Scientist: The target is the hydrogenase maturation protease HycI: MEAVSLRDVIGKARRVVLWGIGNEKKGDYGFGAYLAEALMIAVRNPNFLPLNCREVPESQAGVTVRFAPELLIVAVPLEIGAEPGKLVVAEPQEALKDVPEEFRPQLEVTLRHVSELLPRTRIVVLGCQPGNEKEVTEAVKRCVRTLSIAFHDIFD

The starting minibinder has 66 residues: MEEEEEGEISEEQAYERFLRRLEEGPYIEVEFPPPPLTPRKRRILRRIARYLGWDEADFFDEDDEQ

Co-folded model of the target and the binder:
């Protein structure tokens, strides 16, 4: 399978929400949280709403439903046996088994609730392979850097 | 009528192709954007690094994007 660009993932969607899932106290496992916070700085477009959910996406479900996005991107660490910083996309039902245990149950329940309330919203998981739980590796920092610029170029 | 699929594909066709690949699963690798960084983008990255508490030297290097 050939790689895709972030623009391919977003396609024609105008209103996009990004859930940043992560634990900032556990190094690379903070990926989604770091990304959400970075995107608040990198993108100033009312059609793009980055939300730092940390470990509790349910806290952002109400805001997400009211925003009514065409695309919900779930940015989360994925344990897929790749090198640290590997970026992949997948449908939630394919990705959930590789979401770290500390995030998976709450994410699964919240996604079920949101998909019931927003049946036309596409949901895509944006995963980054963690390498270290004690510090943020250069590979994951590069992911946040690269994605921040990519989202900036698409939405700014 | 000229077919864009024979020489190049439209944005709509590219998105439909992506959706089919996503359904085939399980994981599709995401490409990084090409360099270089403009001065504005470098300022954005510096703000991000400062906000996150990351060392700017670890976060980007001018040579990495040239």
């Amino acid at each position: 399978m050939e790689a895709v660009s972030l623009r391919d993932v977003i396609g024609k969607a105008r209103r996009v929400v990004l859930w940043g899932i992560g634990n900032e106290k556990k190094g690379d496992y903070g990926f989604g949280a770091y990304l959400a916070e970075a995107l608040m700085i990198a993108v100033r477009n009312p059609n793009f709403l980055p939300l730092n959910c940390r470990e509790v996406p349910e806290s952002q479900a109400g805001v997400t439903v009211r925003f009514a996005p065409e695309l919900l991107i779930v940015a989360v660490p994925l344990e897929i046996g790749a090198e640290p910083g590997k970026l992949v996309v997948a449908e939630p039902q394919e990705a959930l088994k590789d979401v770290p245990e500390e995030f998976r149950p709450q994410l699964e329940v919240t996604l079920r609730h949101v998909s019931e309330l927003l049946p036309r919203t596409r949901i895509v998981v944006l995963g980054c392979q963690p390498g270290n739980e004690k510090e943020v590796t250069e590979a994951v920092k590069r992911c946040v850097r690269t994605l921040s610029i990519a989202f900036h170029d698409i939405f700014d | 009528m000229e077919e864009e699929e024979e020489g190049e594909i439209s944005e709509e066709q590219a998105y439909e192709r992506f959706l089919r690949r996503l359904e085939e699963g399980p994981y599709i690798e995401v490409e990084f954007p090409p360099p270089p960084l403009t001065p504005r983008k470098r300022r954005i990255l510096r703000r991000i690094a400062r906000y996150l508490g990351w060392d700017e030297a670890d976060f980007f290097d001018e040579d990495d994007e040239q």

Where does it sit?

Colleague: Its first helix lies near target V4, V9 and V89. The following loop pairs backbones with target V4, L87 and V89, while its second helix and tail cover the target helices bearing I41 and I149. All structures and binding outcomes here are computed, not measured.

Scientist: The first design swaps E to A at position 29 and W to F at 54. Binder E29 salt-bridges target K86, and W54 rests against target Y34, V136, K141 and V144. Will it bind worse?

Colleague: No, about equally, by prediction. The salt bridge and V144 contact go, but position 29 keeps its backbone bond, which may matter more. The start remains the working design.

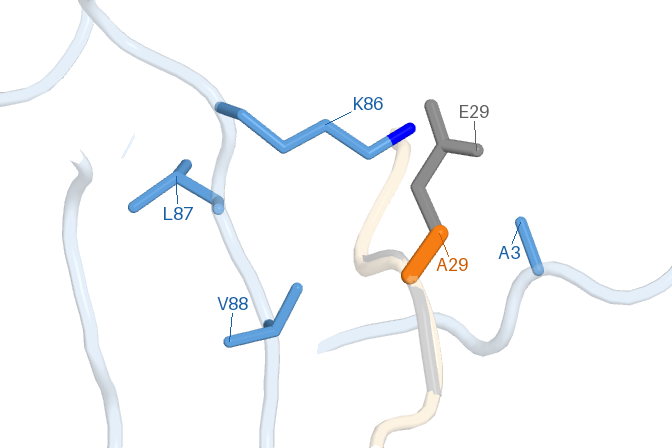
E to A at position 29 near target A3 and K86, with the old side chain gray, the new orange and target residues blue. Throughout, dashed lines are the polar contacts of just the one model drawn; the discussion ignores those that don't recur across predictions.

Scientist: Next are V to R at position 30, I to L at 44 and E to R at 65. Binder V30 touches target L87 through V89, I44 touches target A42 and H152, and E65 is free. Is binding predicted to strengthen?

Colleague: No, it appears far weaker. The pose shifts and binder R30 loses both packing and backbone pairing, while L44 adds target I41 and R65 stays free. A long charged chain probably fits valine's hydrophobic spot poorly, though that swap isn't isolated.

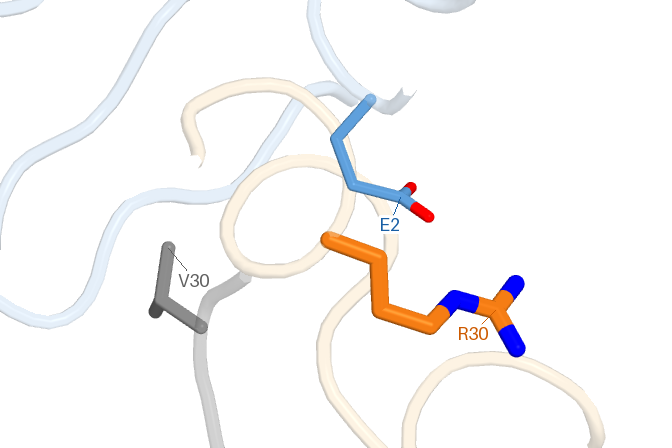
V to R at position 30 with target E2, the old binder overlaid on the new pose.

Scientist: In the binder's first helix, F18 touches target V4, V9 and V89, and L22 touches target V89 through E91. Would F to H at position 18 with L to M at 22 change binding?

Colleague: No, essentially no difference is predicted. Both lose their contacts, suggesting this packing contributes little.

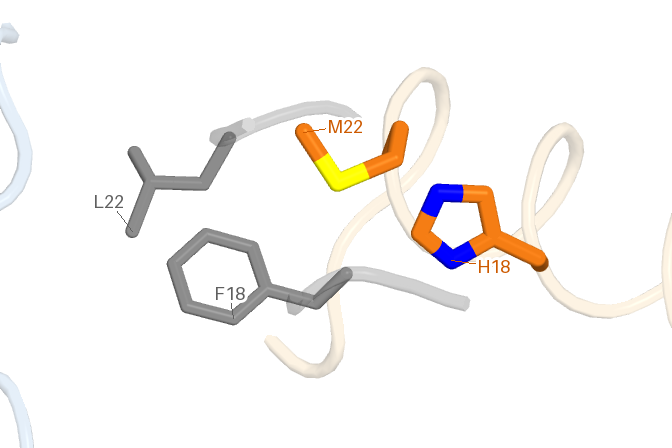
F to H at position 18 and L to M at 22, the old binder overlaid on the new pose.

Scientist: Consider E to Y at position 29 and K to R at 41, which salt-bridge target K86 and D153 respectively. Worth it?

Colleague: Not for binding; no change is expected. Tyrosine trades its bridge for packing against target K86 and V88. Arginine loses target H152 but keeps I149 and D153, plausibly because the positive charge remains.

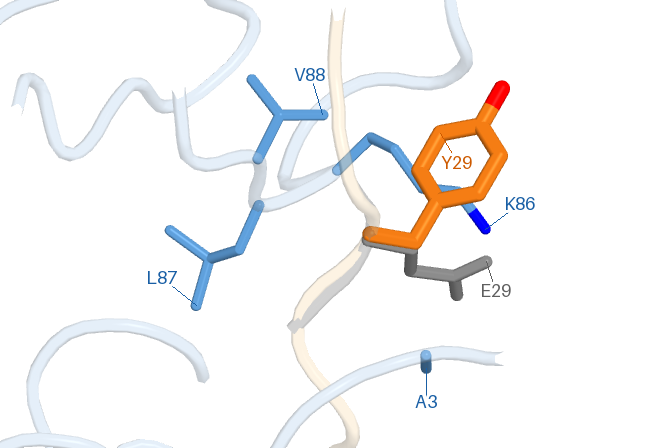
E to Y at position 29 beside target K86 and V88.

Scientist: Would E to N at position 4 with P to F at 35 make binding worse or better? Neither loop residue has a steady partner.

Colleague: Better, in the model, and this becomes the working design. Binder N4 stays free, while F35 meets target T146 and I149. The ring covering nonpolar surface is the likelier cause, though the swaps come together.

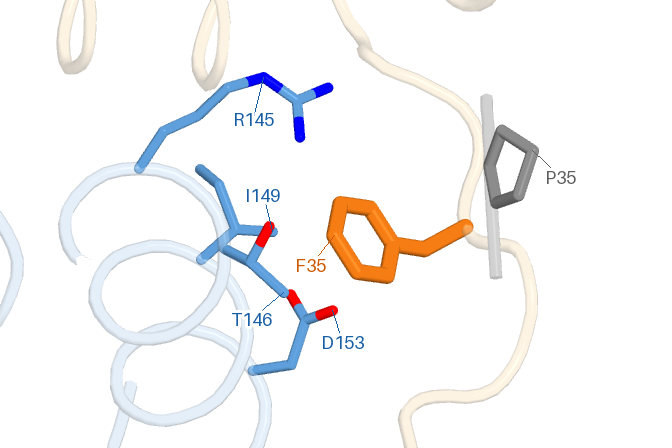
P to F at position 35 beside target T146 and I149.

Scientist: Binder Y27 touches target L78, I80, V88, A90 and A95, and hydrogen-bonds E94 and D98. Binder Y51 hydrogen-bonds target E37, and D64 pairs with target R145. Do Y to L at position 27, Y to H at 51 and D to E at 64 loosen the hold?

Colleague: No, the predicted hold is unaffected. Leucine keeps only target I80 and V88, histidine preserves the E37 bond, and the R145 bridge disappears. The lost contacts seem dispensable.

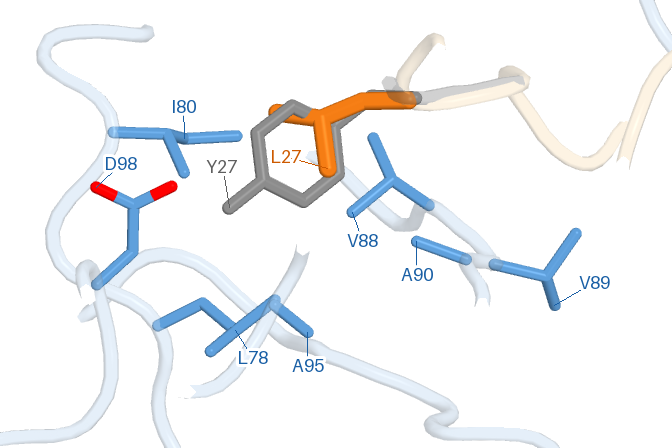
Y to L at position 27 near target I80, V88 and D98.

Scientist: Take Y to V at position 15, E to L at 23 and I to V at 28. The old residues respectively touch target G11, graze E91, and cover V4 and V89. Will this bind worse?

Colleague: No, it is modelled about equal. The first two contacts persist. Binder V28 loses packing with target V89 but keeps their backbone bond, which perhaps suffices.

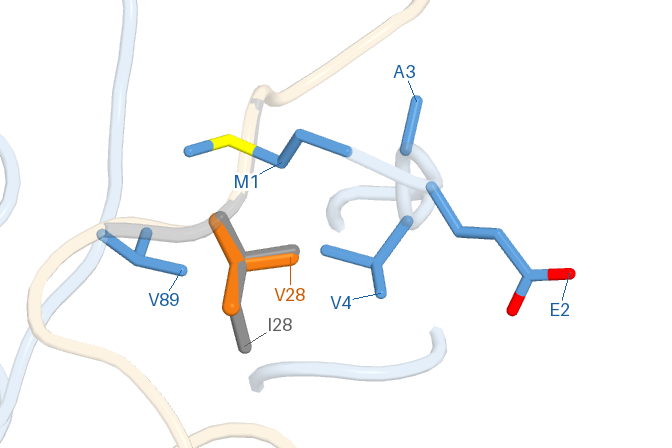
I to V at position 28 near target V4 and V89.

Scientist: Now E to W at position 31, F to Y at 35 and F to Q at 59. These respectively contact target A3 and V4; T146 and I149; and K141, V144 and R145. Is stronger binding predicted?

Colleague: No, it appears comparable. Tryptophan keeps the backbone bond to target V4 and touches S5, tyrosine retains I149, and glutamine disengages. Binder E56 and F60 pick up target R145, possibly compensating.

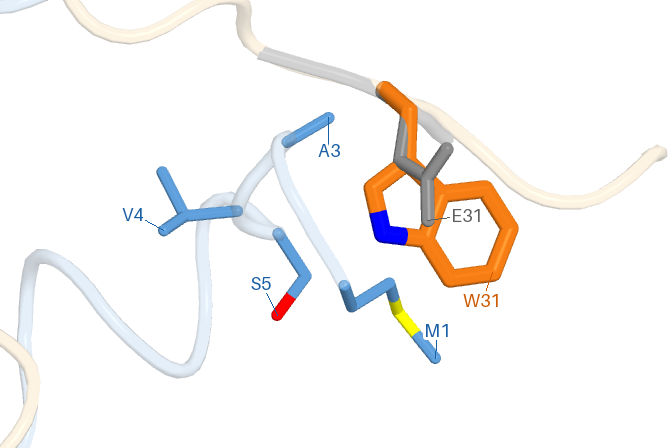
E to W at position 31 beside target V4 and S5.

Scientist: Would R to S at position 17 with V to E at 30 alter binding? Binder R17 salt-bridges target E2, and V30 lies against target L87 through V89.

Colleague: Yes, it is predicted to weaken. Serine loses the bridge. Glutamate keeps the backbone bond to target L87 and reaches L6, but binder E29 loses its bond to target V4. Charge among hydrophobic residues may again disturb the loop, though the lost bridge could contribute.

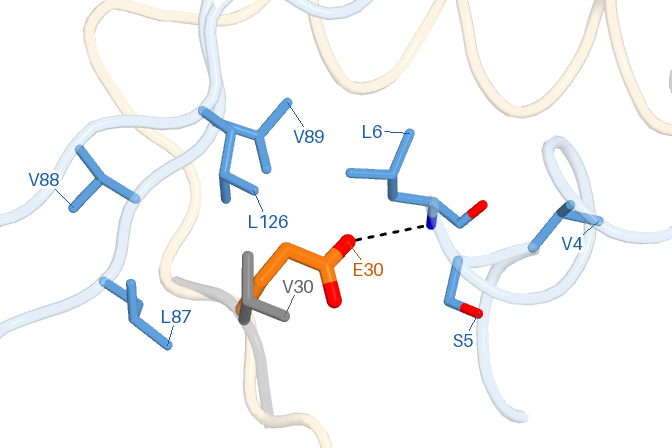
V to E at position 30 among target L6, L87 and V89.

Scientist: Are F to M at position 18 and Y to V at 51 worthwhile? Binder F18 touches target V4, D8 and V9; Y51 touches target E37 and I41.

Colleague: Not for binding, which is expected to stay level. Methionine has no steady partner and valine keeps only target I41, so neither ring seems essential.

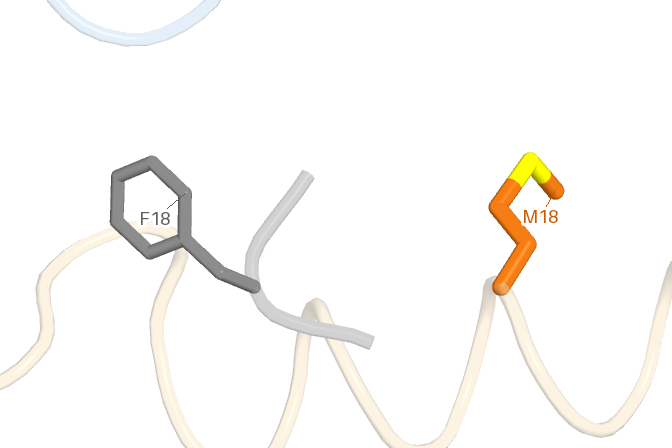
F to M at position 18, the old binder overlaid on the new pose.

Scientist: Binder R21 grazes target M1, and R40 salt-bridges target D156. Would R to K at position 21 with R to N at 40 be worse or better?

Colleague: Neither, by prediction. Lysine brushes target E2 through V4, and asparagine just reaches H152. The lost bridge may be worth little in competition with water.

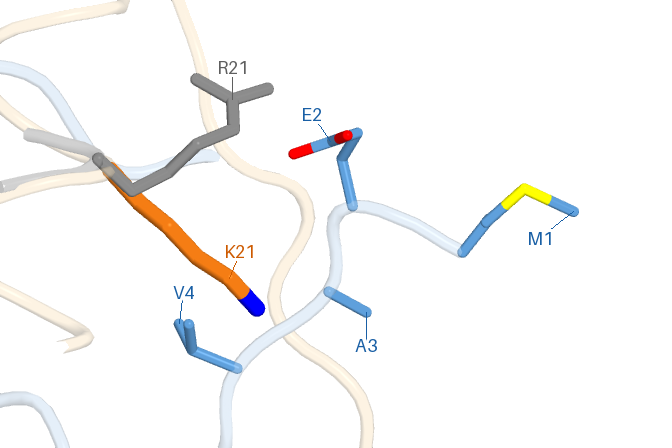
R to K at position 21 near target M1 through V4.

Scientist: Does combining Y to L at position 27, K to R at 41 and W to F at 54 reduce the hold? Those sit around target V88, D153 and Y34 respectively.

Colleague: No, the computed hold is unchanged. Each sheds contacts as before, but the retained hydrophobic packing and salt bridge apparently suffice.

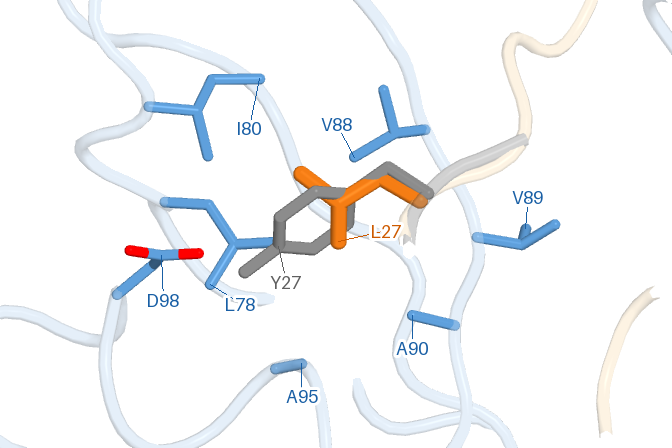
Y to L at position 27 near target L78, I80 and V88.

Scientist: Next come R to V at position 21, L to E at 37 and F to E at 60. The first only skims target M1, the others R145. Will binding suffer?

Colleague: No, it is predicted to be similar. Valine meets target E2 and neither glutamate finds a partner. There was probably little to lose.

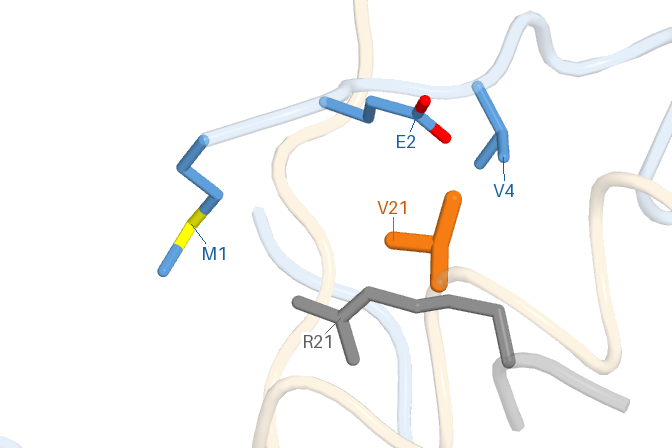
R to V at position 21 near target M1, E2 and V4.

Scientist: Take P to K at position 26, Y to L at 27 and F to Q at 32. Binder P26 brushes target V89, A90 and E94, Y27 covers the target I80 patch, and F32 touches target L87, T146, L147 and A150. Is stronger binding predicted?

Colleague: Yes, it appears stronger, and this becomes the working design. Lysine rests against target E94, leucine keeps I80 and V88, and glutamine hydrogen-bonds the G85 backbone while retaining L87 and T146. The binder's first helix now contacts target I80 and A82. Leucine brings no gain in earlier combinations, so the other swaps or the helix's new seat may be responsible.

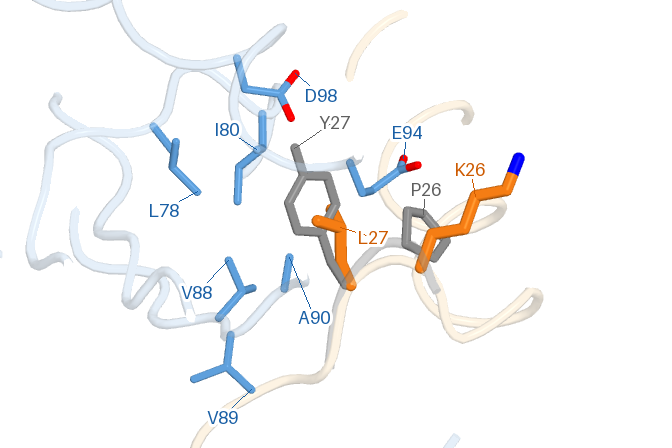
Y to L at position 27 and P to K at 26 near target I80, V88 and E94.

Scientist: Would Q to W at position 32 with D to E at 61 make a difference? Binder Q32 has that bond to target G85, and D61 grazes target R145.

Colleague: Yes, predicted binding is far weaker. Tryptophan adds target L147 but loses the G85 bond, and the first helix returns to its earlier contacts. Glutamate bridges target R142 but approaches the like-charged E138. Either bulk or repulsion could be to blame.

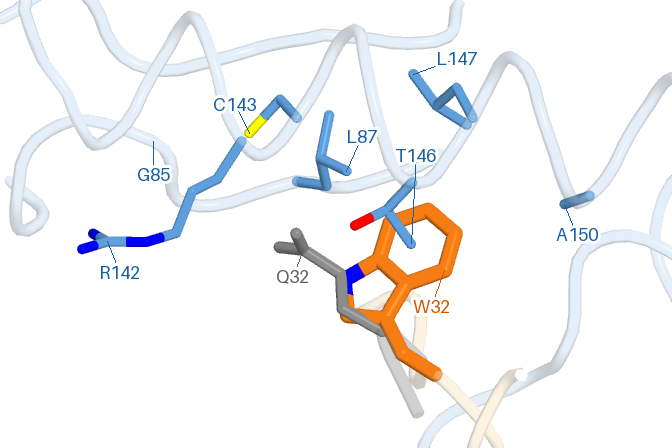
Q to W at position 32 among target G85, L87, T146 and L147.

Scientist: Consider F to P at position 35 and I to T at 48. Binder F35 now touches target R145 and I149, and I48 touches target A38 and I41. Worth it?

Colleague: Probably not; binding is predicted to fall. Proline keeps only target I149, threonine only A38, and binder Q32 loses its bond to target G85. Reduced hydrophobic coverage at either position could explain it.

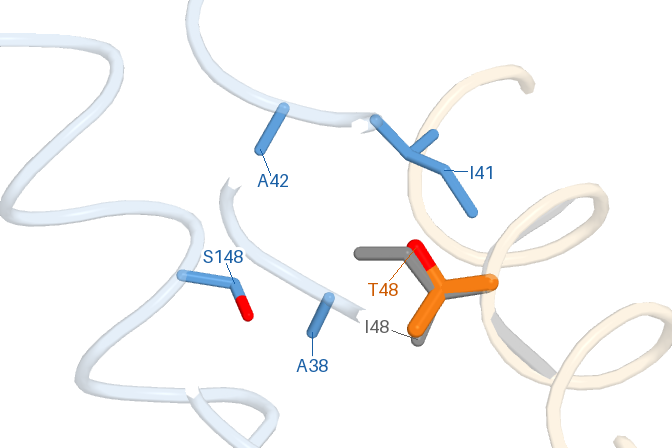
I to T at position 48 beside target A38 and I41.

Scientist: Do P to S at position 34, W to F at 54 and D to E at 64 weaken the hold? Only binder W54 currently has steady contacts, around target Y34.

Colleague: No, the modelled hold is unaffected. The other two stay free, and phenylalanine loses just target V144, so a smaller ring seems adequate.

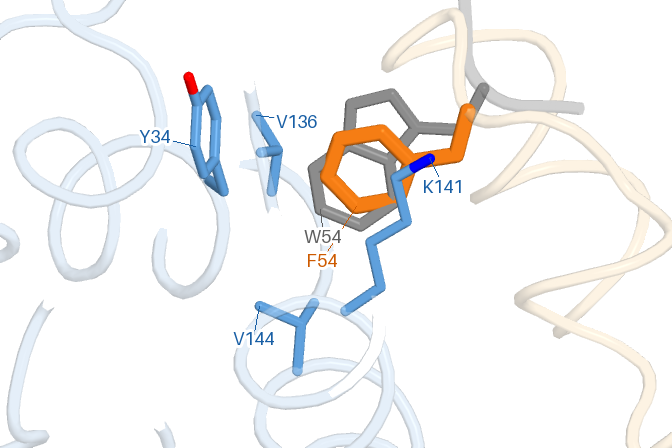
W to F at position 54 among target Y34, V136, K141 and V144.

Scientist: Which design is best overall?

Colleague: The one carrying E to N at position 4, P to K at 26, Y to L at 27, F to Q at 32 and P to F at 35. It is predicted to bind far better than the start, with a confidently modelled interface: MEENEEGEISEEQAYERFLRRLEEGKLIEVEQPPFPLTPRKRRILRRIARYLGWDEADFFDEDDEQ

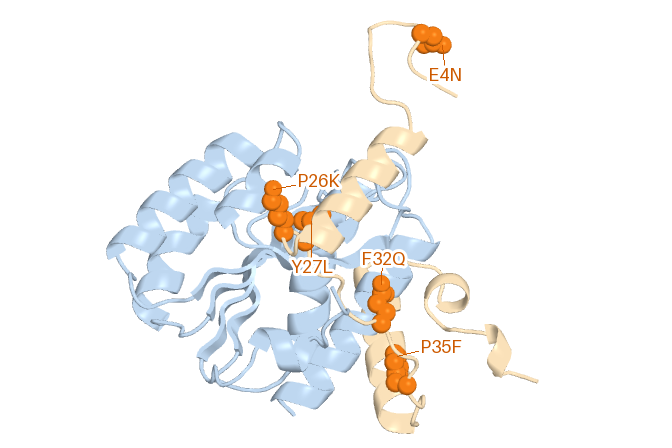
The final complex, target pale blue and binder pale orange, with side chains changed from the start as orange spheres.

Scientist: What does this target want from a binder?

Colleague: The predictions favor a loop at binder positions 28 to 31 that pairs backbones with target V4, L87 and V89, with a compact hydrophobic residue at 30. They favor glutamine at 32 reaching target G85, an aromatic at 35 over target I149, and a hydrophobic residue at 48 against target A38 and I41, although each preference is inferred from combined swaps.

Leucine suffices at binder position 27, lysine or arginine at 41, and tryptophan or phenylalanine at 54, while several salt bridges look optional. The predictions argue against charge at 30, tryptophan at 32 together with glutamate at 61, and shrinking 35 and 48 together.